# A helical minibinder against RHTO0S03e07756g1_1

The starting design is a 67-residue minibinder that lays its second and third helices against a largely helical surface of the eukaryotic protein RHTO0S03e07756g1_1. All structures and binding outcomes described here are computed, not measured.

Target sequence: MVQDAEKFAEEDELLKKKVESRNALESFAYSLKAQLSDSEGLGGKLDSSDKKTIEAEIKKVQDWIDSEGATATAEDFDEQREQLQAAVAPITAKVYSSGAGGDSSSSSGGYHDEL

Starting binder: PSKAAVLRMIREIAEDEPTMAGKLMKMYEGARDEPEAFRFVAMLVMTQLDIVRRKRERRRGRHRAHQ

Folding the sequences together gives this model.
């Protein structure tokens, strides 16, 4: 029936968005985990406390996917991704702005052109 | 993405989420001269922009859903 066809189209669109949001969350979590494992990347720049914090957030997301992923909506996956980003962003900003070297990096970068 | 593209994305994010955009800008400033770090920060920026754009779509969907 025509009403049933329109209802199936709406359900297909919701499923498509759910799959897209799930894939985006999984890819983001995987990329963060790879960065933490890379001693030349983020993993080598974080102190142990910050690394453990991000690892816990990644595990929390992966456990959530395993337990809730079959019944979650696209919005639920996107909220998980946003929460993971919100947890990671301040820690990453600390590392990549000025938190790693104190003043030596900014001062040295500014005037160590001839040593 | 290029440095110019990342900056445009951060400015778009700032329209909806200025606090997060500020954090992303700090990361960009610290990472822009290190290619591995820049690629990581670019990924975070692209992720946040996608989040912002999907939130905009949901707000539009709620308005269409019979006020």
């Amino acid at each position: 029936m025509v009403q049933d066809a329109e209802k199936f189209a709406e359900e297909d669109e919701l499923l498509k968005k759910k799959v897209e949001s799930r894939n985006a969350l999984e890819s983001f979590a995987y990329s963060l985990k790879a960065q933490l494992s890379d001693s030349e990347g983020l993993g080598g720049k974080l102190d142990s406390s910050d690394k453990k914090t991000i690892e816990a957030e990644i595990k929390k997301v992966q456990d959530w996917i395993d337990s809730e992923g079959a019944t979650a909506t696209a919005e639920d996956f996107d909220e998980q991704r946003e929460q993971l980003q919100a947890a990671v962003a301040p820690i990453t900003a600390k590392v990549y702005s000025s938190g790693a070297g104190g003043d030596s990096s900014s001062s040295s970068g500014g005037y160590h052109d001839e040593l | 993405p290029s440095k110019a593209a990342v900056l445009r994305m951060i400015r778009e994010i700032a329209e909806d989420e200025p606090t997060m955009a500020g954090k992303l800008m700090k990361m960009y400033e610290g990472a822009r001269d290190e290619p591995e770090a820049f690629r990581f920060v670019a990924m975070l920026v692209m992720t946040q922009l996608d989040i912002v754009r999907r939130k905009r779509e949901r707000r539009r969907g709620r308005h269409r859903a019979h006020q």

Helix 3 supplies most of the interface. Its Phe40, Met43 and Leu44 cover a nonpolar patch around the target's Phe28, while its Asp50, Arg54, Lys55 and Arg58 meet a charged patch formed by the target's Asp78, Arg81 and Glu82. From helix 2, Met20 and Met27 rest on an alanine-rich stretch of the target. Each trial makes substitutions in the best binder so far, called the reference.

## Helix 3 and the loop before it

Trial 1 is Ala37Arg + Met43Leu. In the reference, Ala37 touches the target's Tyr96, and Met43 its Phe28 and Ser31. Computed binding goes down. Leu43 keeps the same partners, but Arg37, still against Tyr96, crowds the target's Lys45, whose salt bridge to binder Glu34 disappears. Charge repulsion is a plausible cause, though the leucine may contribute.

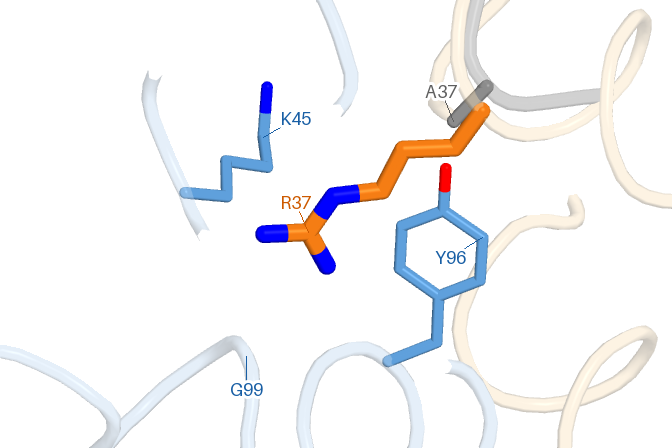
Ala37Arg, with the old side chain in gray, the new one in orange, and target Lys45, Tyr96 and Gly99 in blue. These views use one predicted model apiece and draw its polar contacts as dashes; only those that persist from model to model count as bonds in the text.

Trial 2, Glu34Asn + Arg54Val, replaces the loop glutamate paired with target Lys45 and an arginine that hydrogen-bonds to target Ser21 and pairs with Asp78, close to Arg81. The modelled interaction gets much weaker. Asn34 only grazes Lys45, Val54 hardly reaches Asp78, and the binder shifts position. The lost polar links probably helped to hold it in register.

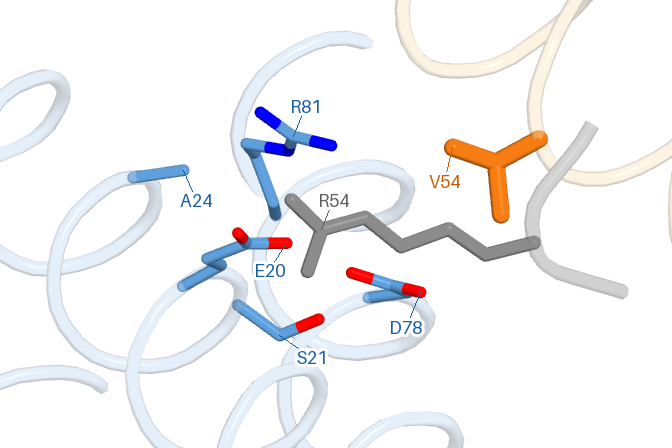
Arg54Val among target Ser21, Asp78 and Arg81.

Trial 3 changes the same two salt-bridging residues with Glu34Thr + Arg54Tyr. By the model, this variant is far less likely to bind. It cannot be placed reliably on the target, so its contacts are unknown. Loss of the charges may again be responsible.

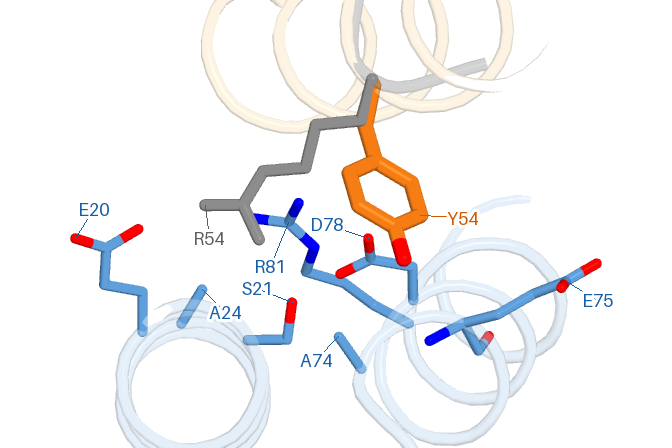
Arg54Tyr, overlaid on the reference pose, near target Ser21, Asp78 and Arg81.

In trial 4, Gln48Phe replaces a side chain that hydrogen-bonds to the target's Gln85. The substitution is computed to be unfavorable. The ring lies against target Glu82 and Gln85, and binder Leu44 loses its packing against Gln85. A nonpolar ring seems a poor exchange for a hydrogen bond in these polar surroundings.

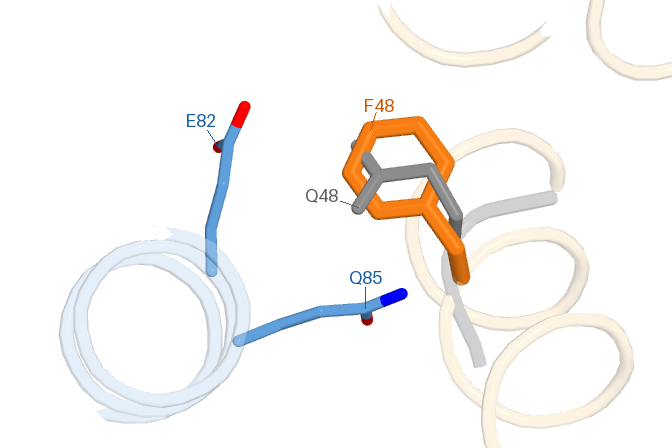
Gln48Phe beside target Glu82 and Gln85.

Trial 5 combines Lys26Gln + Glu36Arg. Lys26, on helix 2, just brushes the target's Ser97, while Glu36 sits near the like-charged target Asp38. Computed binding goes up, and both substitutions enter the reference. Arg36 forms a salt bridge with Asp38 and leans on target Glu40, whereas Gln26 only skims target Tyr96 and Ser97. Turning repulsion into attraction is the likelier source of the gain, although this trial does not separate the substitutions.

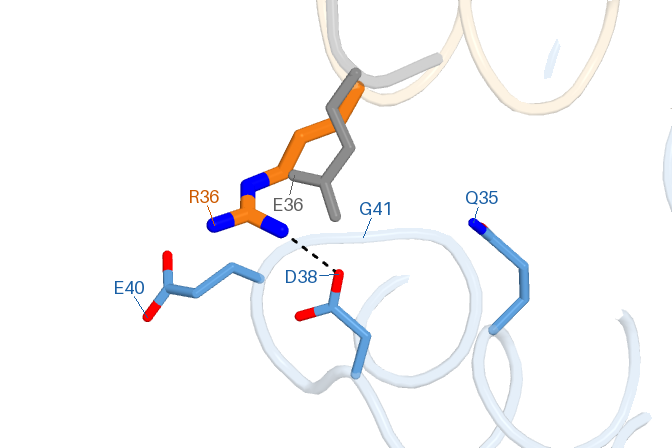
Glu36Arg with target Gln35, Asp38, Glu40 and Gly41.

## The middle of helix 3 and its flanks

Trial 6 is Leu44Met + Arg54Tyr. Leu44 contacts the target's Phe28 and Gln85, with a backbone hydrogen bond to the latter, and Arg54 holds target Ser21 and Asp78. The calculation disfavors the pair. Met44 keeps the leucine's contacts and also reaches target Val88 and Ala89. Tyr54 rests on target Asp78 and Arg81 without the former hydrogen bond or salt bridge, a loss that may outweigh the added packing.

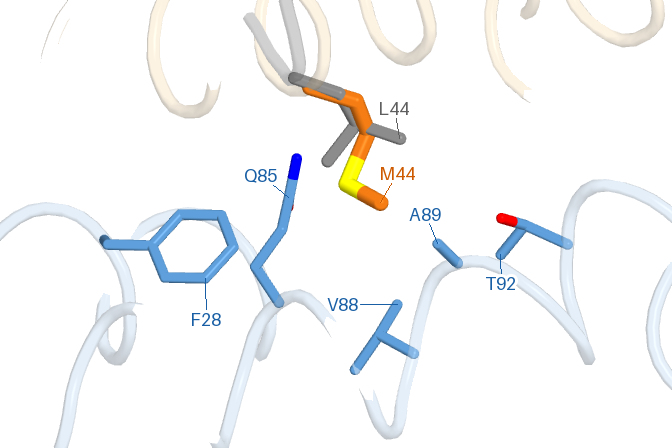
Leu44Met among target Phe28, Gln85, Val88 and Ala89.

Trial 7, Arg36Trp, exchanges the arginine that engages target Asp38 and Glu40. Computed binding drops sharply. The indole lies instead against the target's Gly41, Lys45 and Tyr96, and binder Glu34 loses its bridge to Lys45. Aromatic surface apparently cannot replace charge pairing at this edge.

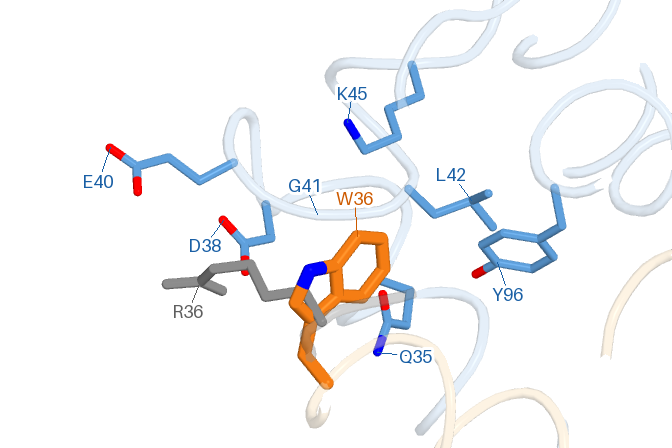
Arg36Trp with target Asp38, Glu40, Gly41, Lys45 and Tyr96.

Trial 8 makes Thr47Pro + Gln48Glu, where Thr47 touches target Phe28 and Arg81 and Gln48 hydrogen-bonds to target Gln85. The modelled interaction becomes far weaker. Pro47 retains only Phe28, and Glu48 touches Gln85 without the hydrogen bond. Proline probably strains the helix, and a new acid near target Glu82 may add to the cost.

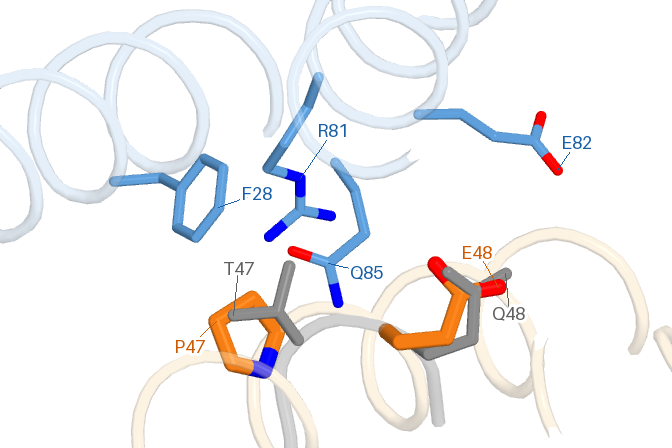
Thr47Pro + Gln48Glu facing target Phe28, Arg81, Glu82 and Gln85.

In trial 9, Glu29Leu + Glu34His alters a helix 2 residue with no lasting target contact and the loop partner of target Lys45. Computed binding is essentially unchanged, and the reference stays. Neither new residue settles on the target, while binder Leu44 gains contact with target Thr92. The Lys45 bridge thus looks dispensable, which points to Arg54 as the more important loss in trials 2 and 3.

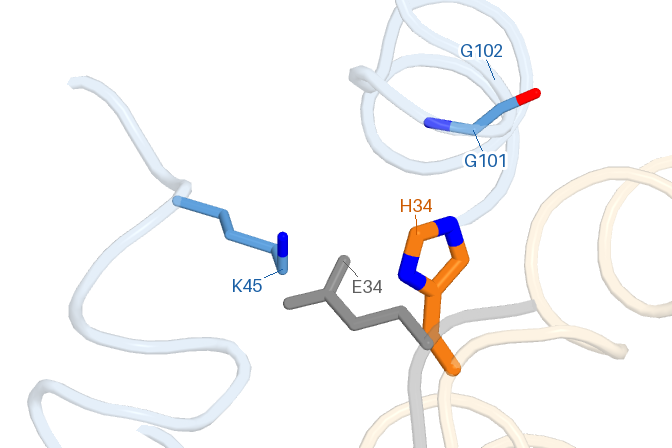
Glu34His with target Lys45, Gly101 and Gly102.

Trial 10 is Ile51Thr + Arg58Gly. Ile51 lies across the target's Arg81 and Glu82, and Arg58 touches its Glu75 and pairs with its Asp78. The combination is strongly disfavored by the calculation. Thr51 hydrogen-bonds to Arg81, but Gly58 makes no stable contact. Lost packing, the missing salt bridge and glycine's low helix propensity could all contribute.

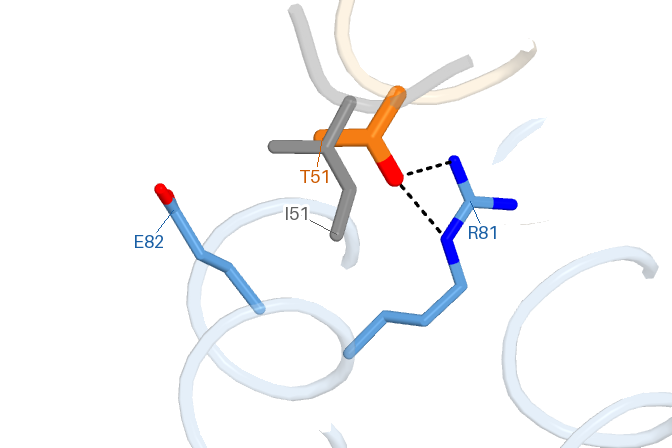
Ile51Thr beside target Arg81 and Glu82.

## The nonpolar patch and its rim

Trial 11, Phe40Leu, replaces a ring surrounded by target Leu32, Gln35, Leu42, Thr92 and Tyr96. The modelled interaction holds about level, and Phe40 remains in the reference. Leucine reaches all of these except Leu32, and binder Leu44 picks up Thr92. The site seems to accept a sizeable nonpolar side chain whether or not it is aromatic.

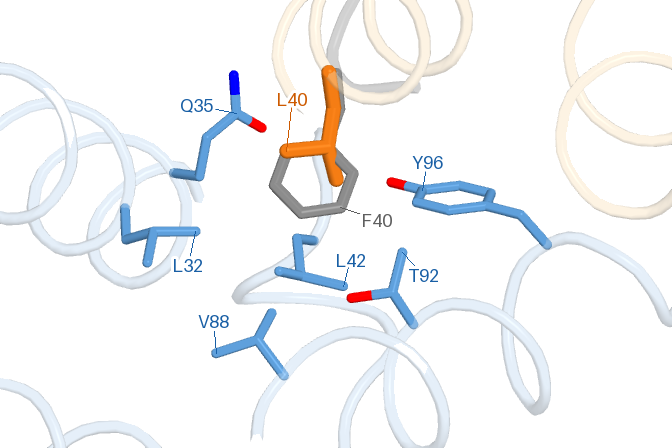
Phe40Leu among target Leu32, Gln35, Leu42, Thr92 and Tyr96.

With Arg36Gly, trial 12 removes the side chain that meets target Asp38 and Glu40. The model makes this variant less likely to bind. Gly36 scarcely reaches Glu40, and binder Phe40 loses touch with target Tyr96. As a single substitution, it supports the inference that the arginine contributes something of its own, beyond displacing a repelled glutamate.

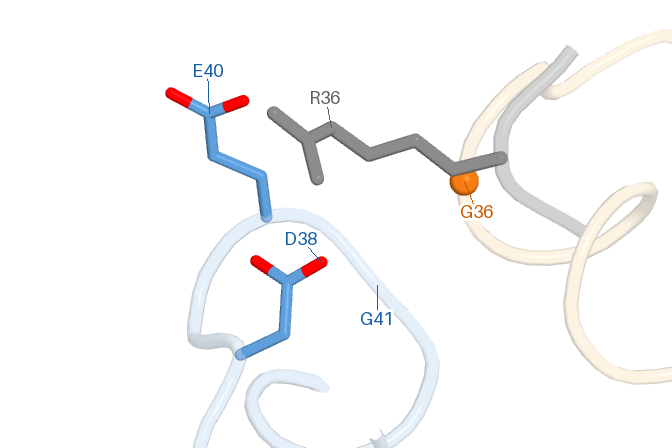
Arg36Gly near target Asp38, Glu40 and Gly41.

Trial 13 joins Met43His + Ile51Asp. Met43 covers target Phe28 and Ser31, and Ile51 covers target Arg81 and Glu82. The pair is computed to be highly unfavorable. No dependable arrangement of the complex emerges, so contacts cannot explain the result. Both substitutions put polar groups where nonpolar ones packed, which may be the difficulty.

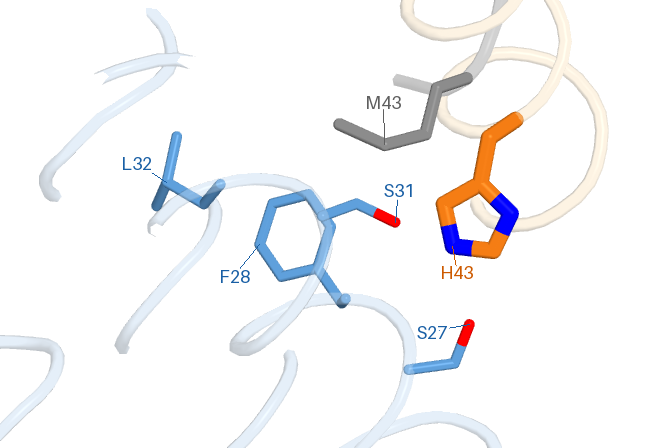
Met43His with target Ser27, Phe28, Ser31 and Leu32.

Trial 14, Thr47Tyr, enlarges the residue lying against target Phe28 and Arg81. Computed binding falls. The tyrosine keeps both partners, adds target Ala24 and makes a backbone hydrogen bond to Arg81. These contacts do not account for the decline, and they show that a larger footprint need not improve the prediction.

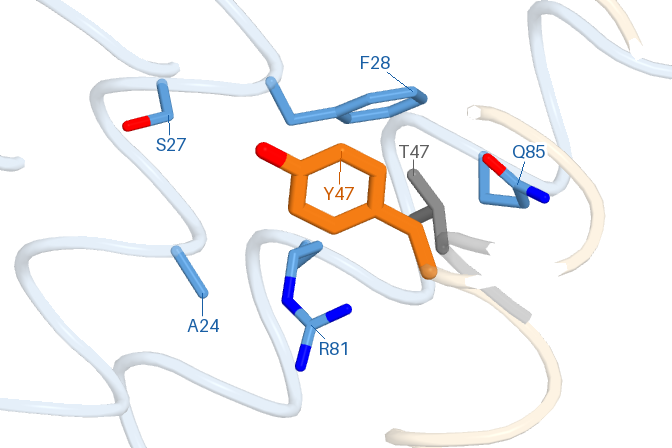
Thr47Tyr among target Ala24, Phe28 and Arg81.

In trial 15, Thr47Glu puts an acid at the same position beside target Phe28 and Arg81. The calculation is about indifferent, so the threonine stays. Glu47 still touches Phe28 and forms a salt bridge with Arg81. The cost of drawing a carboxylate out of water may cancel that attraction.

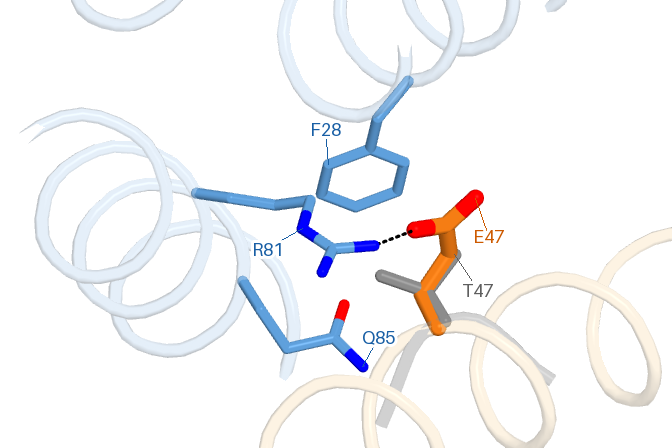
Thr47Glu with target Phe28, Arg81 and Gln85.

Trial 16, Arg36Glu + Gln48Thr, changes the partner of target Asp38 and Glu40 together with the hydrogen-bond partner of target Gln85. The modelled interaction weakens greatly. Thr48 still hydrogen-bonds to Gln85, whereas Glu36 faces both acids with a like charge. Repulsion fits the other results at position 36, though the threonine may share the responsibility.

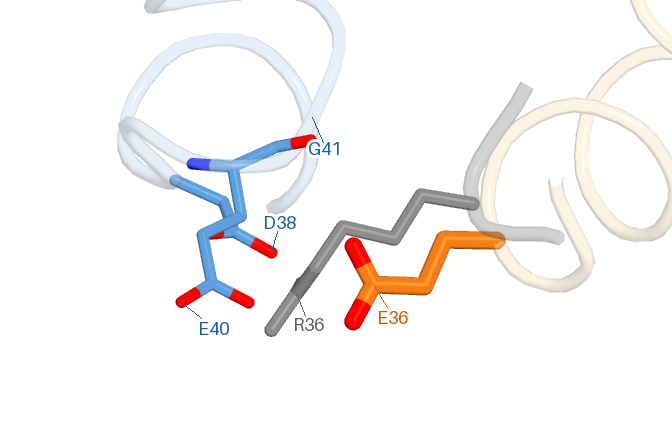
Arg36Glu near target Asp38, Glu40 and Gly41.

## Helix 2 and the loop before it

Trial 17, Lys23Tyr, replaces a helix 2 residue that has no persistent contact with the target. Computed binding rises, and the variant becomes the reference. Tyr23 lies on target Ala89, Pro90 and Ala93, whose small nonpolar side chains probably offer a good bed for a flat ring. Binder Met20 and Gln26 gain contact with target Gln85 and Ala93, respectively, while helix 3 gives up some packing on target Ser31, Glu40 and Thr92.

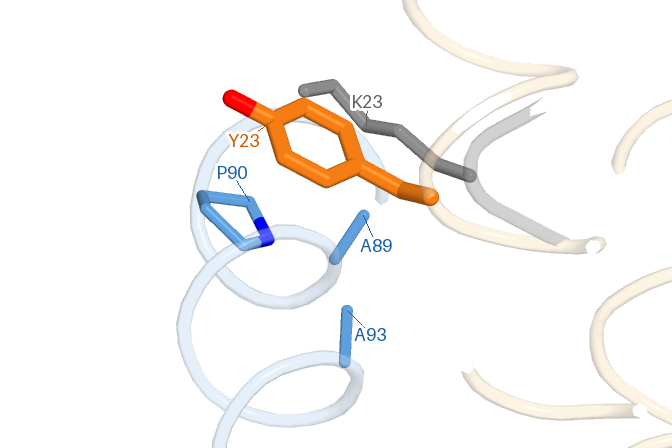
Lys23Tyr over target Ala89, Pro90 and Ala93.

Trial 18, Glu17Arg, reverses the charge of a loop residue close to the target's Glu82. The modelled interaction is about as strong as before, and the substitution is not kept. Arg17 forms a salt bridge with Glu82, and binder Lys55 gains one with target Glu79, while binder Gln48 moves its hydrogen bond from target Gln85 to Glu82. This rearrangement may simply trade one polar network for another of similar worth.

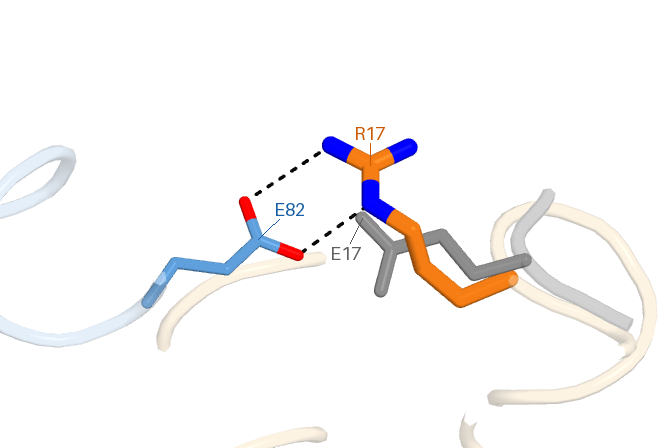
Glu17Arg beside target Glu82.

## The interface as a whole

The best design comes from trial 17 and carries Lys23Tyr + Lys26Gln + Glu36Arg. Its computed binding is far above that of the starting design, and its interface is predicted with confidence.

Final binder: PSKAAVLRMIREIAEDEPTMAGYLMQMYEGARDEPRAFRFVAMLVMTQLDIVRRKRERRRGRHRAHQ

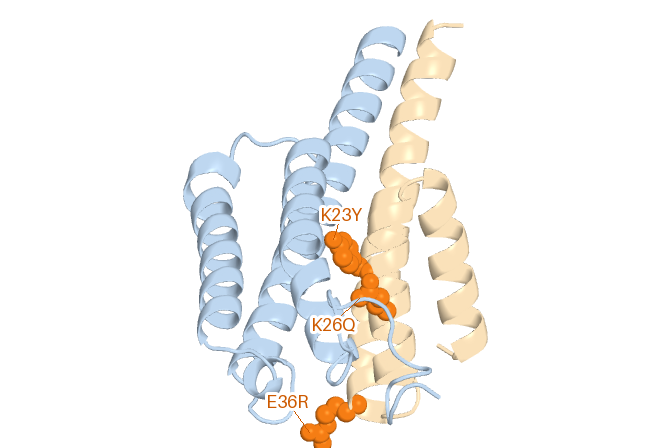
The final complex, with the target in pale blue, the binder in pale orange, and the side chains changed by Lys23Tyr + Lys26Gln + Glu36Arg as orange spheres.

The predictions favor a binder with a nonpolar center and charge-matched flanks. Binder positions 40, 43 and 44 carry the center around target Phe28 and Leu32, with leucine about as suitable as phenylalanine at 40. On helix 2, Met20, Met27 and a tyrosine at 23 cover the target's alanine-rich stretch. Threonine or glutamate suits binder position 47, and a hydrogen-bonding glutamine suits 48.

On the flanks, the calculation prefers arginine at binder position 36, near target Asp38 and Glu40, although its salt bridge is not among the steady contacts of the final model. It also favors keeping binder Ile51 against target Arg81 and Glu82, and binder Arg54 and Arg58 against target Asp78, though that evidence comes only from paired substitutions.

The predictions argue against tryptophan, glycine or an acid at binder position 36, and against aromatic bulk at 47 or 48. Less certainly, they disfavor proline within helix 3, polar replacements at 43 and 51, and a positive charge at 37 beside target Lys45. An added salt bridge, as at binder position 17 or 47, does not by itself ensure stronger computed binding.